Tuning a minibinder against Drosophila GEO12082p1

The binder covers a helical surface of the Drosophila protein GEO12082p1, where hydrophobic side chains lie among charged ones. All structures here are computed, so read every effect on binding as a prediction rather than a measurement.

Target: MFRRTNADPVIRQFILRTAVLNYLGKSLREQYNEYCLLRTQHENIRLKTASDQELEDLPTLSELFEMQQLKTAATHRLLMREYQELLAYMMDKSDLWDSQEYFKAKSALGAAIHNLRVCAPTKPMD

Starting binder: DLMEEAEEAIYEYAGDKEDAIEAFKRVIEALKEEAEEEEDDSEKKALFELIEFFEKAIKKLKKQ

Predicted complex (target, then binder):
Amino acid sequence: MFRRTNADPVIRQFILRTAVLNYLGKSLREQYNEYCLLRTQHENIRLKTASDQELEDLPTLSELFEMQQLKTAATHRLLMREYQELLAYMMDKSDLWDSQEYFKAKSALGAAIHNLRVCAPTKPMD
Amino acid sequence: DLMEEAEEAIYEYAGDKEDAIEAFKRVIEALKEEAEEEEDDSEKKALFELIEFFEKAIKKLKKQ
């Protein structure tokens, strides 16, 4: 019992996958916030009579906005994949339900699904 | 910067430096798999930018 820690392959997987979910969730929130900022700046220039300087900046801003959208979407897809894989893994290993690492993994699943729900970027316009 | 905050977060959640490095490697492998299957140049570029971000994070962790 005492020796079921980092040496246990299942416990190690809980630790690793929890870290991945928590990191991707934080990264997604930060990327989504940057995406929203760039979207607002891009929309403001497109919807207004823009100054000569703002019109000169628009192609660069459009590239930054589109790249940020793609990076945010890729992180969202990866977090969804890792969420689904950890959920399946925990269901398969549910007899470890009373470990601290299982509890932390379960908490990470809850945080991940929240981040997936609230940080979904809009698809790029064609 | 987002890169420094993300690096600190995964180290904090992983519990130690080697676990953090392994977690970053898992993310990089998943991103490489997606990039290998992706045909759109812009999507592929975005995936490589994310991969580079995580590779730099590993380098920073190894220096600590």
């Amino acid at each position: 019992m005492f020796r079921r820690t980092n040496a246990d392959p299942v416990i190690r997987q809980f630790i690793l996958r929890t870290a991945v979910l928590n990191y991707l969730g934080k990264s997604l929130r930060e990327q989504y916030n940057e995406y929203c900022l760039l979207r607002t700046q891009h929309e403001n220039i497109r919807l207004k009579t823009a100054s000569d300087q703002e019109l000169e900046d628009l192609p660069t801003l459009s590239e930054l906005f589109e790249m940020q959208q793609l990076k945010t979407a890729a992180t969202h897809r990866l977090l969804m994949r890792e969420y689904q894989e950890l959920l399946a893994y925990m269901m398969d290993k549910s007899d470890l339900w009373d470990s601290q690492e299982y509890f932390k993994a379960k908490s990470a699943l809850g945080a991940a699904i929240h981040n997936l729900r609230v940080c979904a970027p809009t698809k790029p316009m064609d | 910067d987002l890169m420094e905050e993300a690096e600190e977060a995964i180290y904090e959640y992983a519990g130690d430096k080697e676990d953090a490095i392994e977690a970053f490697k898992r993310v990089i492998e998943a991103l490489k798999e997606e990039a290998e299957e992706e045909e759109d140049d812009s999507e592929k570029k975005a995936l490589f930018e994310l991969i580079e971000f995580f590779e730099k994070a590993i380098k920073k962790l190894k220096k600590q």

The binder has 64 residues and three helices. Mutations always refer to the binder, and each mutant is made from and compared with the baseline, the best design so far.

1. Q: Does L50F confer improved predicted recognition of the target? A: No, it worsens sharply. Binder L50, in helix 3, packs against target K71, and with phenylalanine there the complex cannot be modelled reliably. The rigid ring may not fit the space leucine occupies.

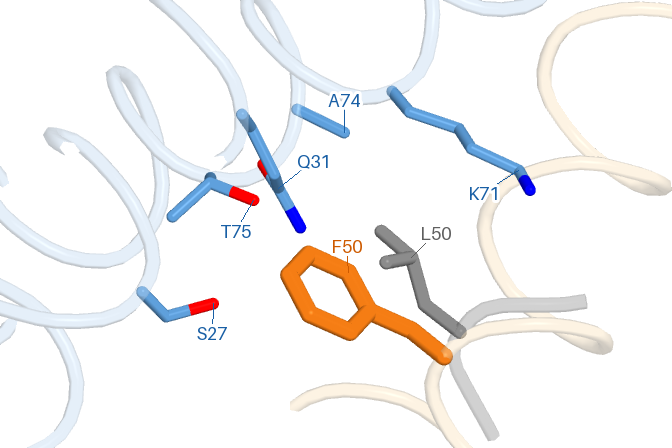
L50F near target Q31, K71 and A74, with the old side chain gray, the new one orange and target residues blue. Throughout, dashed lines are the polar contacts of just the one model drawn; the text counts only contacts that most of the models share.

2. Q: What would you expect if E34P were applied to the binder? A: Expect much weaker binding, likely. Binder E34 forms a salt bridge with target R77, whereas the mutant finds no dependable placement. Proline lacks a backbone NH and probably disrupts helix 2.

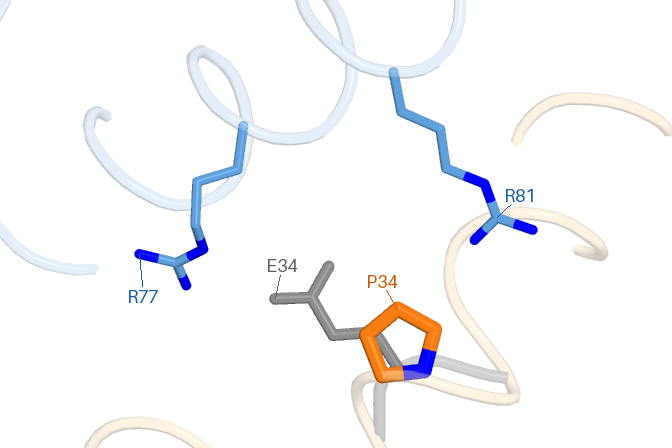
E34P beside target R77 and R81.

3. Q: Say whether L2R/L50Q raises predicted binding. A: It doesn't; it lowers it greatly. Binder L2, in helix 1, rests on target E30, and L50 on target K71. With both leucines made polar, the binding mode becomes uncertain, though neither mutation can be blamed alone.

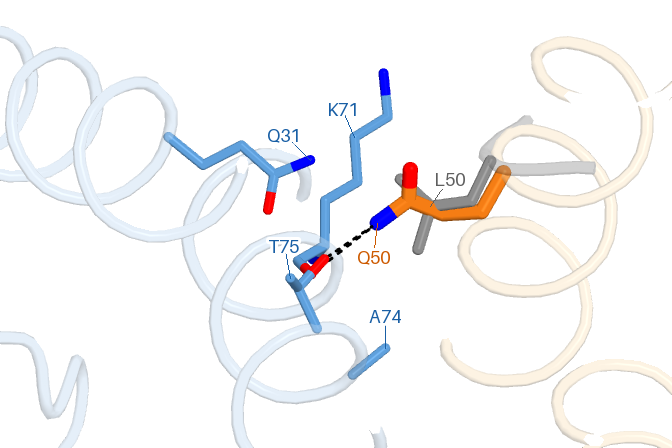
L50Q near target Q31, K71, A74 and T75.

4. Q: Could you check for me whether the L50H version is a better binder than the baseline? A: No, it's predicted to be far poorer. Again, replacing the leucine that lies against target K71 leaves no convincing complex. Histidine and phenylalanine differ in polarity, so the shared problem may be their flat rings.

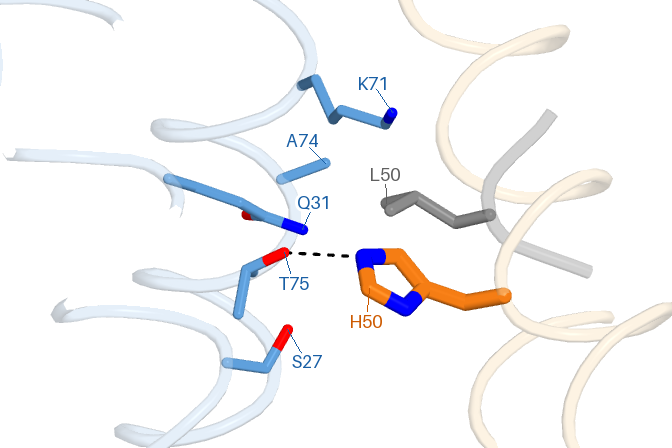
L50H near target S27, Q31, K71 and A74.

5. Q: Does E34Q improve modelled recognition of the target? A: Yes, recognition improves, and this mutant becomes the baseline. The salt bridge to target R77 gives way to glancing contacts with target R77, L78 and R81. Those contacts don't explain the gain, although a neutral amide may be easier to bury beside leucine.

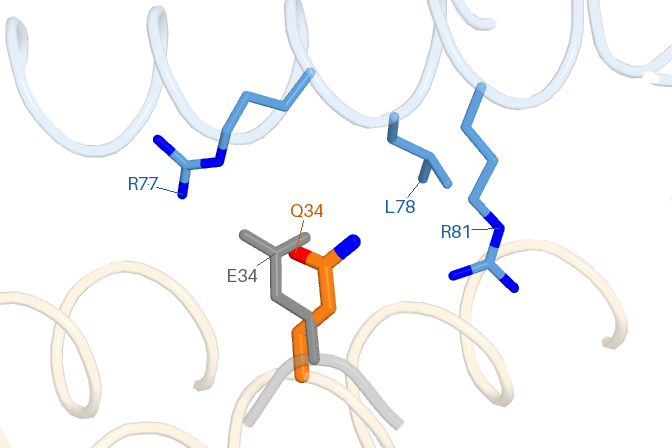
E34Q with target R77, L78 and R81.

6. Q: What would you expect from E12K? A: Expect weaker binding, likely. Neither side chain at this helix 1 position holds a steady target contact, so there is no direct explanation. A positive charge may be unwelcome near target K26.

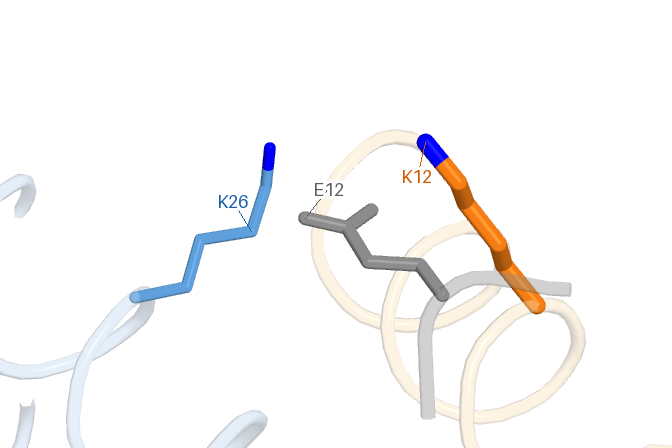
E12K and target K26.

7. Q: Say whether E33K raises predicted binding. A: It doesn't; binding is about flat, and the baseline stays. Binder E33, in helix 2, pairs with target R81, while lysine makes no lasting contact. Elsewhere, binder E8 gains a salt bridge to target K26 and binder A9 packs on target Y23, perhaps compensating.

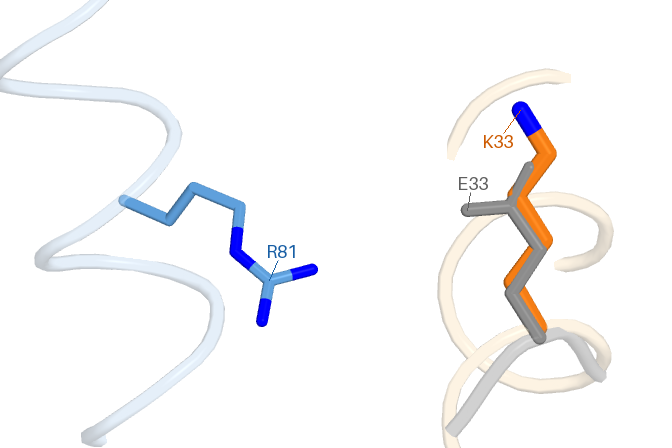
E33K beside target R81.

8. Q: I'd be grateful for your help: is the A46Y version a better binder than the baseline? A: No, it's far poorer in the prediction. Binder A46 tucks its methyl group from helix 3 against target L70 and K71. Tyrosine leaves the docking unresolved, probably because so close an approach has no room for a ring.

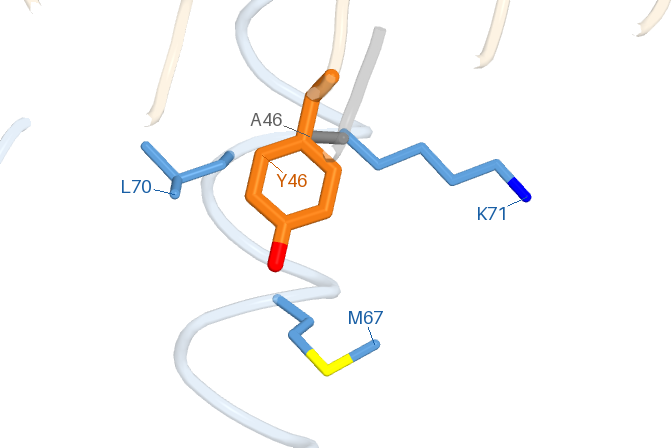
A46Y against target M67, L70 and K71.

9. Q: Does L50F, now on the baseline carrying Q34, improve predicted recognition? A: No, recognition worsens sharply. Leucine's packing on target K71 again gives way to an unreliable complex, so the change in helix 2 does not make the ring acceptable.

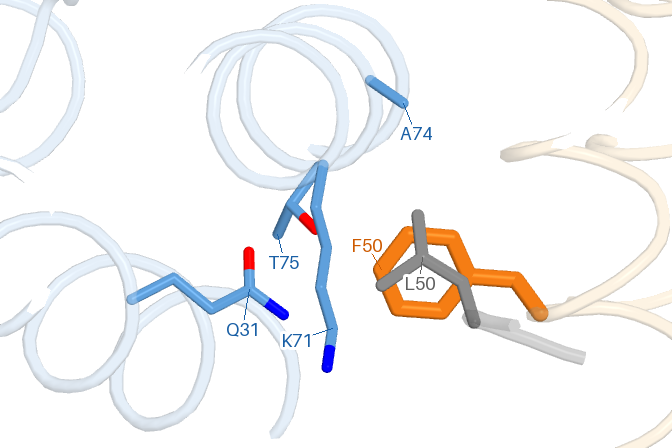
L50F near target Q31, K71, A74 and T75.

10. Q: What would you expect if D19P were tested against the target? A: Expect weaker binding, probably. Binder D19, early in helix 2, trades its salt bridge with target R12 for proline packing on target I15. Binder V27 also loses target V20, and binder E33 loses target R81. The new nonpolar contact apparently cannot repay these losses.

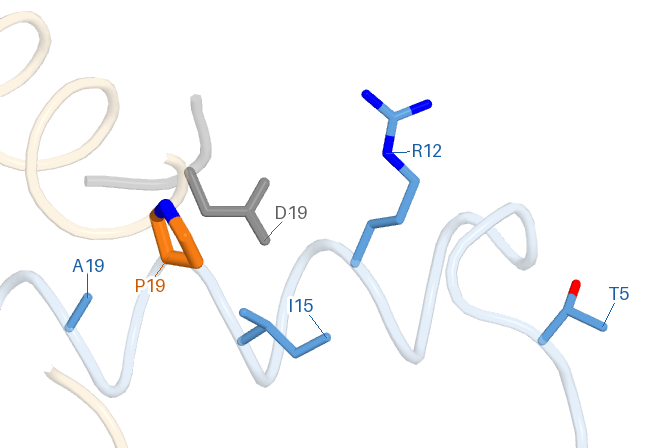
D19P near target R12, I15 and A19.

11. Q: Say whether A46L/A57R raises modelled binding. A: It doesn't; it lowers it greatly. Binder A46 sits against target L70 and K71, A57 in the same helix has no steady target contact, and the mutant has no trustworthy placement. Crowding at position 46 would match the tyrosine result, but arginine may contribute.

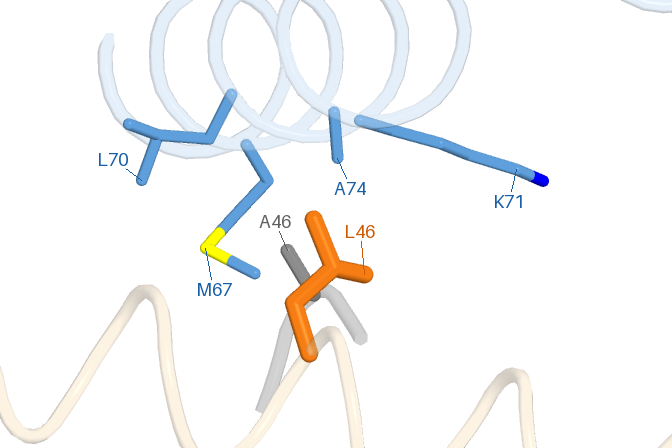
A46L near target M67, L70, K71 and A74.

12. Q: Would you check whether the A14L version is a better binder than the baseline? A: No, it's predicted to be much poorer. Binder A14, in helix 1, only grazes target A19, while leucine packs against it. Added contact doesn't explain a loss; the bulk may strain the surrounding fit.

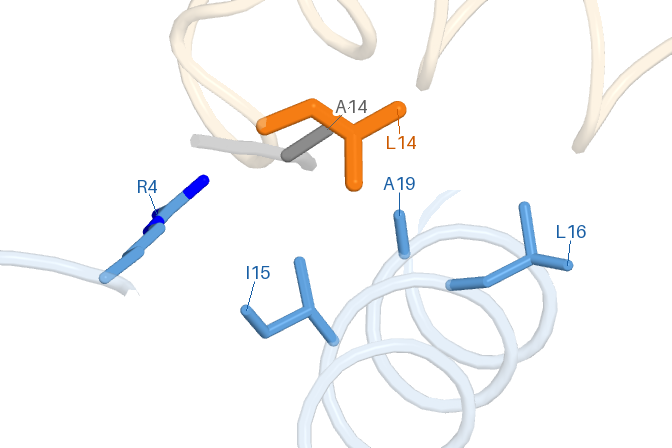
A14L near target I15, L16 and A19.

13. Q: Does E12R/R26M confer improved predicted recognition? A: No, it worsens greatly. Binder position 12, previously without steady contact, now puts a positive charge near target K26. In helix 2, binder R26 gives up salt bridges to target E82 and E85 for methionine packing on target L16, though it also escapes the like charge of target R17. Either mutation could be costly.

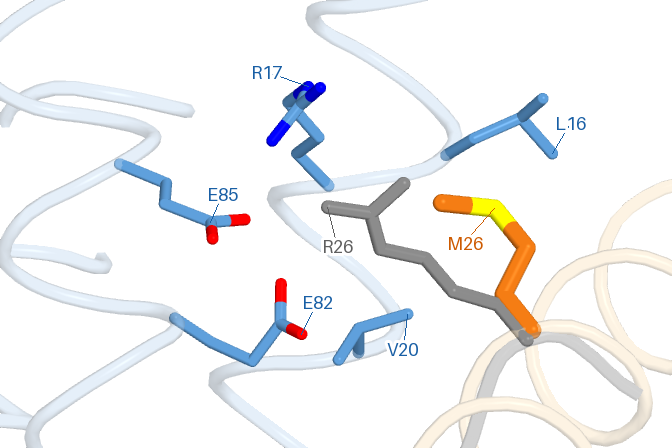
R26M among target L16, R17, E82 and E85.

14. Q: What would you expect if E43L were applied? A: Expect much weaker binding, likely. Both side chains pack on target L70 from helix 3, but binder A46 loses its contact with target K71. That hardly explains so large a drop; glutamate's charge may matter near target R77.

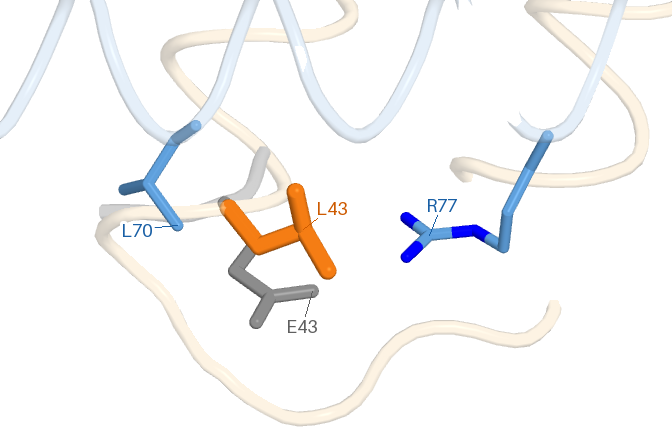
E43L with target L70 and R77.

15. Q: Say whether R26M/L50A raises predicted binding. A: It doesn't; it lowers it steeply. The binder gives up the arginine that pairs with target E82 and E85 and the leucine that rests on target K71, and no credible complex emerges. The two effects cannot be separated.

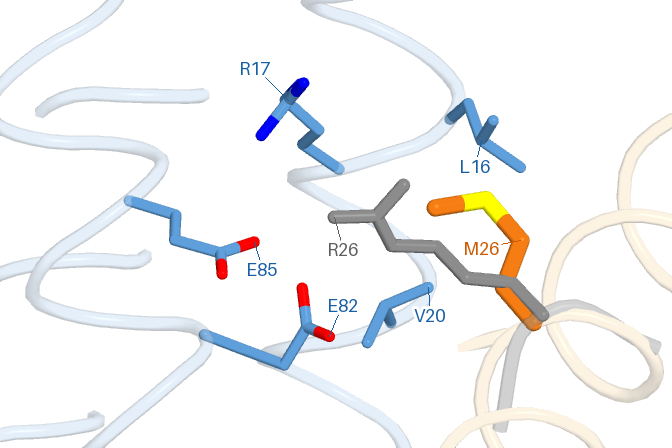
R26M, with the mutant laid onto the earlier design's pose, near target R17, E82 and E85.

16. Q: Could you tell me whether the I10M version is a better binder than the baseline? A: Yes, it's predicted to be far better, and it becomes the baseline. Binder I10, in helix 1, touches target A19 and Y23 in the starting design but has no steady contact once Q34 is present. Methionine packs on both, and binder R26 gains packing on target R17. The longer, flexible side chain probably reaches this patch more easily.

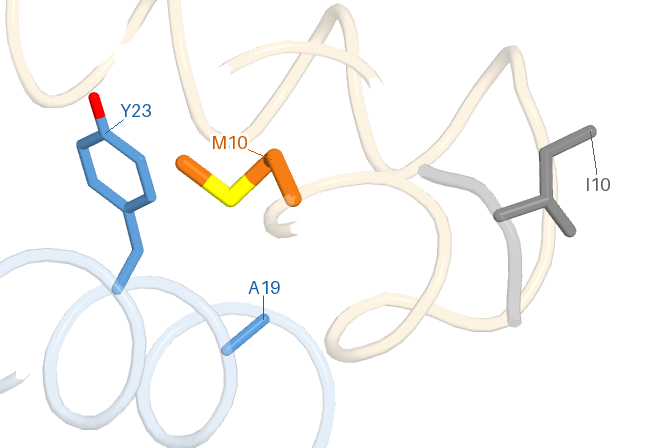
I10M with target A19 and Y23, the old binder laid onto the new pose.

17. Q: Does Y13L/K63A improve modelled recognition? A: No, recognition worsens. Leucine in helix 1 keeps tyrosine's contacts with target A19, N22 and Y23, and position 63, in helix 3, has no steady contact either way. Binder A9 gains target Y23, while binder R26 loses target V20. Leucine may cover the patch less fully, but neither mutation is isolated.

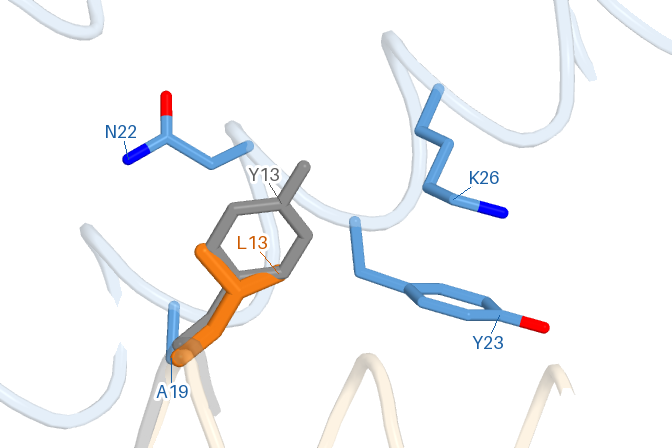
Y13L with target A19, N22, Y23 and K26.

18. Q: What would you expect from A30G/F54N? A: Expect stronger binding, probably; this becomes the baseline. In helix 3, phenylalanine's packing on target Y23 becomes a hydrogen bond from asparagine. In helix 2, glycine still brushes target L78 and R81, but no longer E82. Binder V27 gains target Y23, and binder Q34 hydrogen-bonds to target R77 and the backbone of target A74. Binder A6, R26 and E49 lose packing on target Y23, R17 and M67, respectively. Smaller side chains may let the binder settle closer, but credit belongs to the pair.

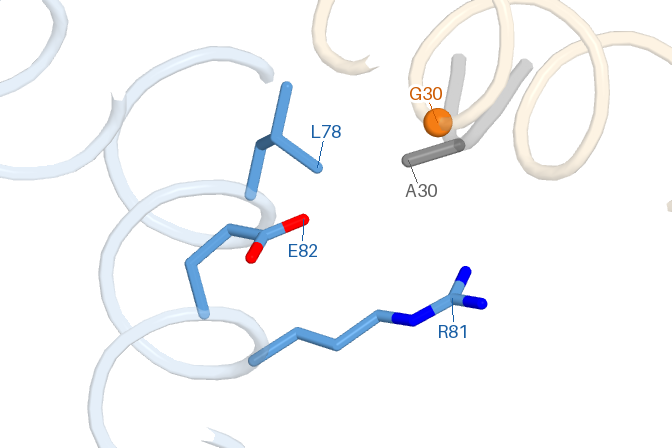
A30G near target L78, R81 and E82.

19. Q: Say whether E22D raises predicted binding. A: It doesn't; binding is roughly flat, so E22 stays. The shorter acid in helix 2 keeps the salt bridge to target R12 but loses packing on target L16, suggesting that this packing is dispensable.

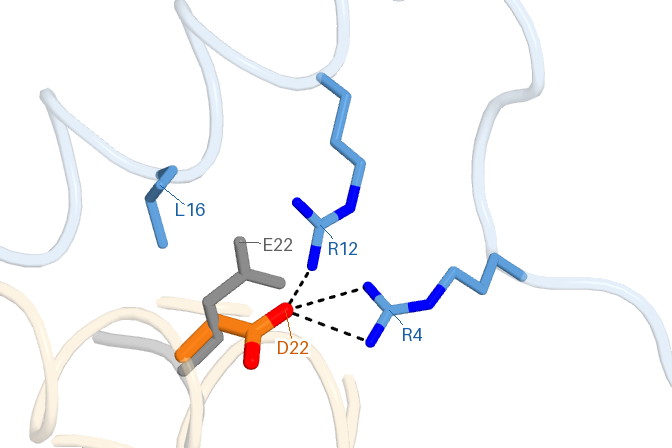
E22D near target R12 and L16.

The best design carries I10M/A30G/E34Q/F54N. Its interface is modelled with confidence, and it is predicted to bind far better than the starting binder.

Final binder: DLMEEAEEAMYEYAGDKEDAIEAFKRVIEGLKEQAEEEEDDSEKKALFELIEFNEKAIKKLKKQ

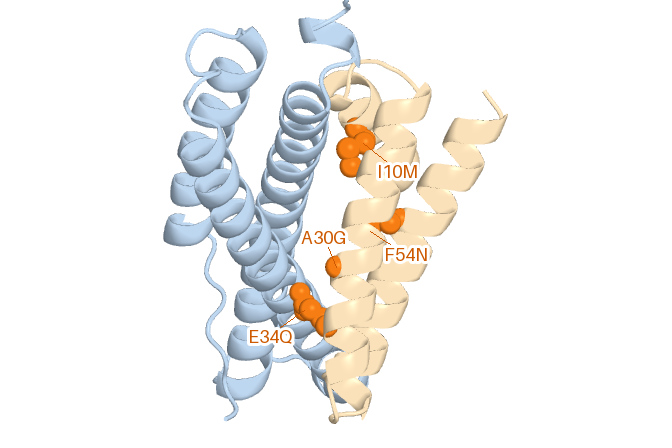
The final complex, with the target pale blue, the binder pale orange and side chains that differ from the start as orange spheres.

The predictions favor a binder that surrounds target A19 and Y23, with flexible methionine at binder position 10, supported by Y13, F24 and V27. They favor neutral glutamine at 34, hydrogen-bonding to target A74 and R77, and, as a pair, glycine at 30 and asparagine at 54. Against target L70 and K71, they favor keeping E43, a small A46 and an aliphatic L50. Acids at binder positions 19 and 22 suit target R12, and binder R26 suits target E82 and E85, although it is never mutated alone.

The predictions argue against rings at binder positions 46 and 50, leucine at 14 or 43, proline at 19 or 34, and positive charge at 12.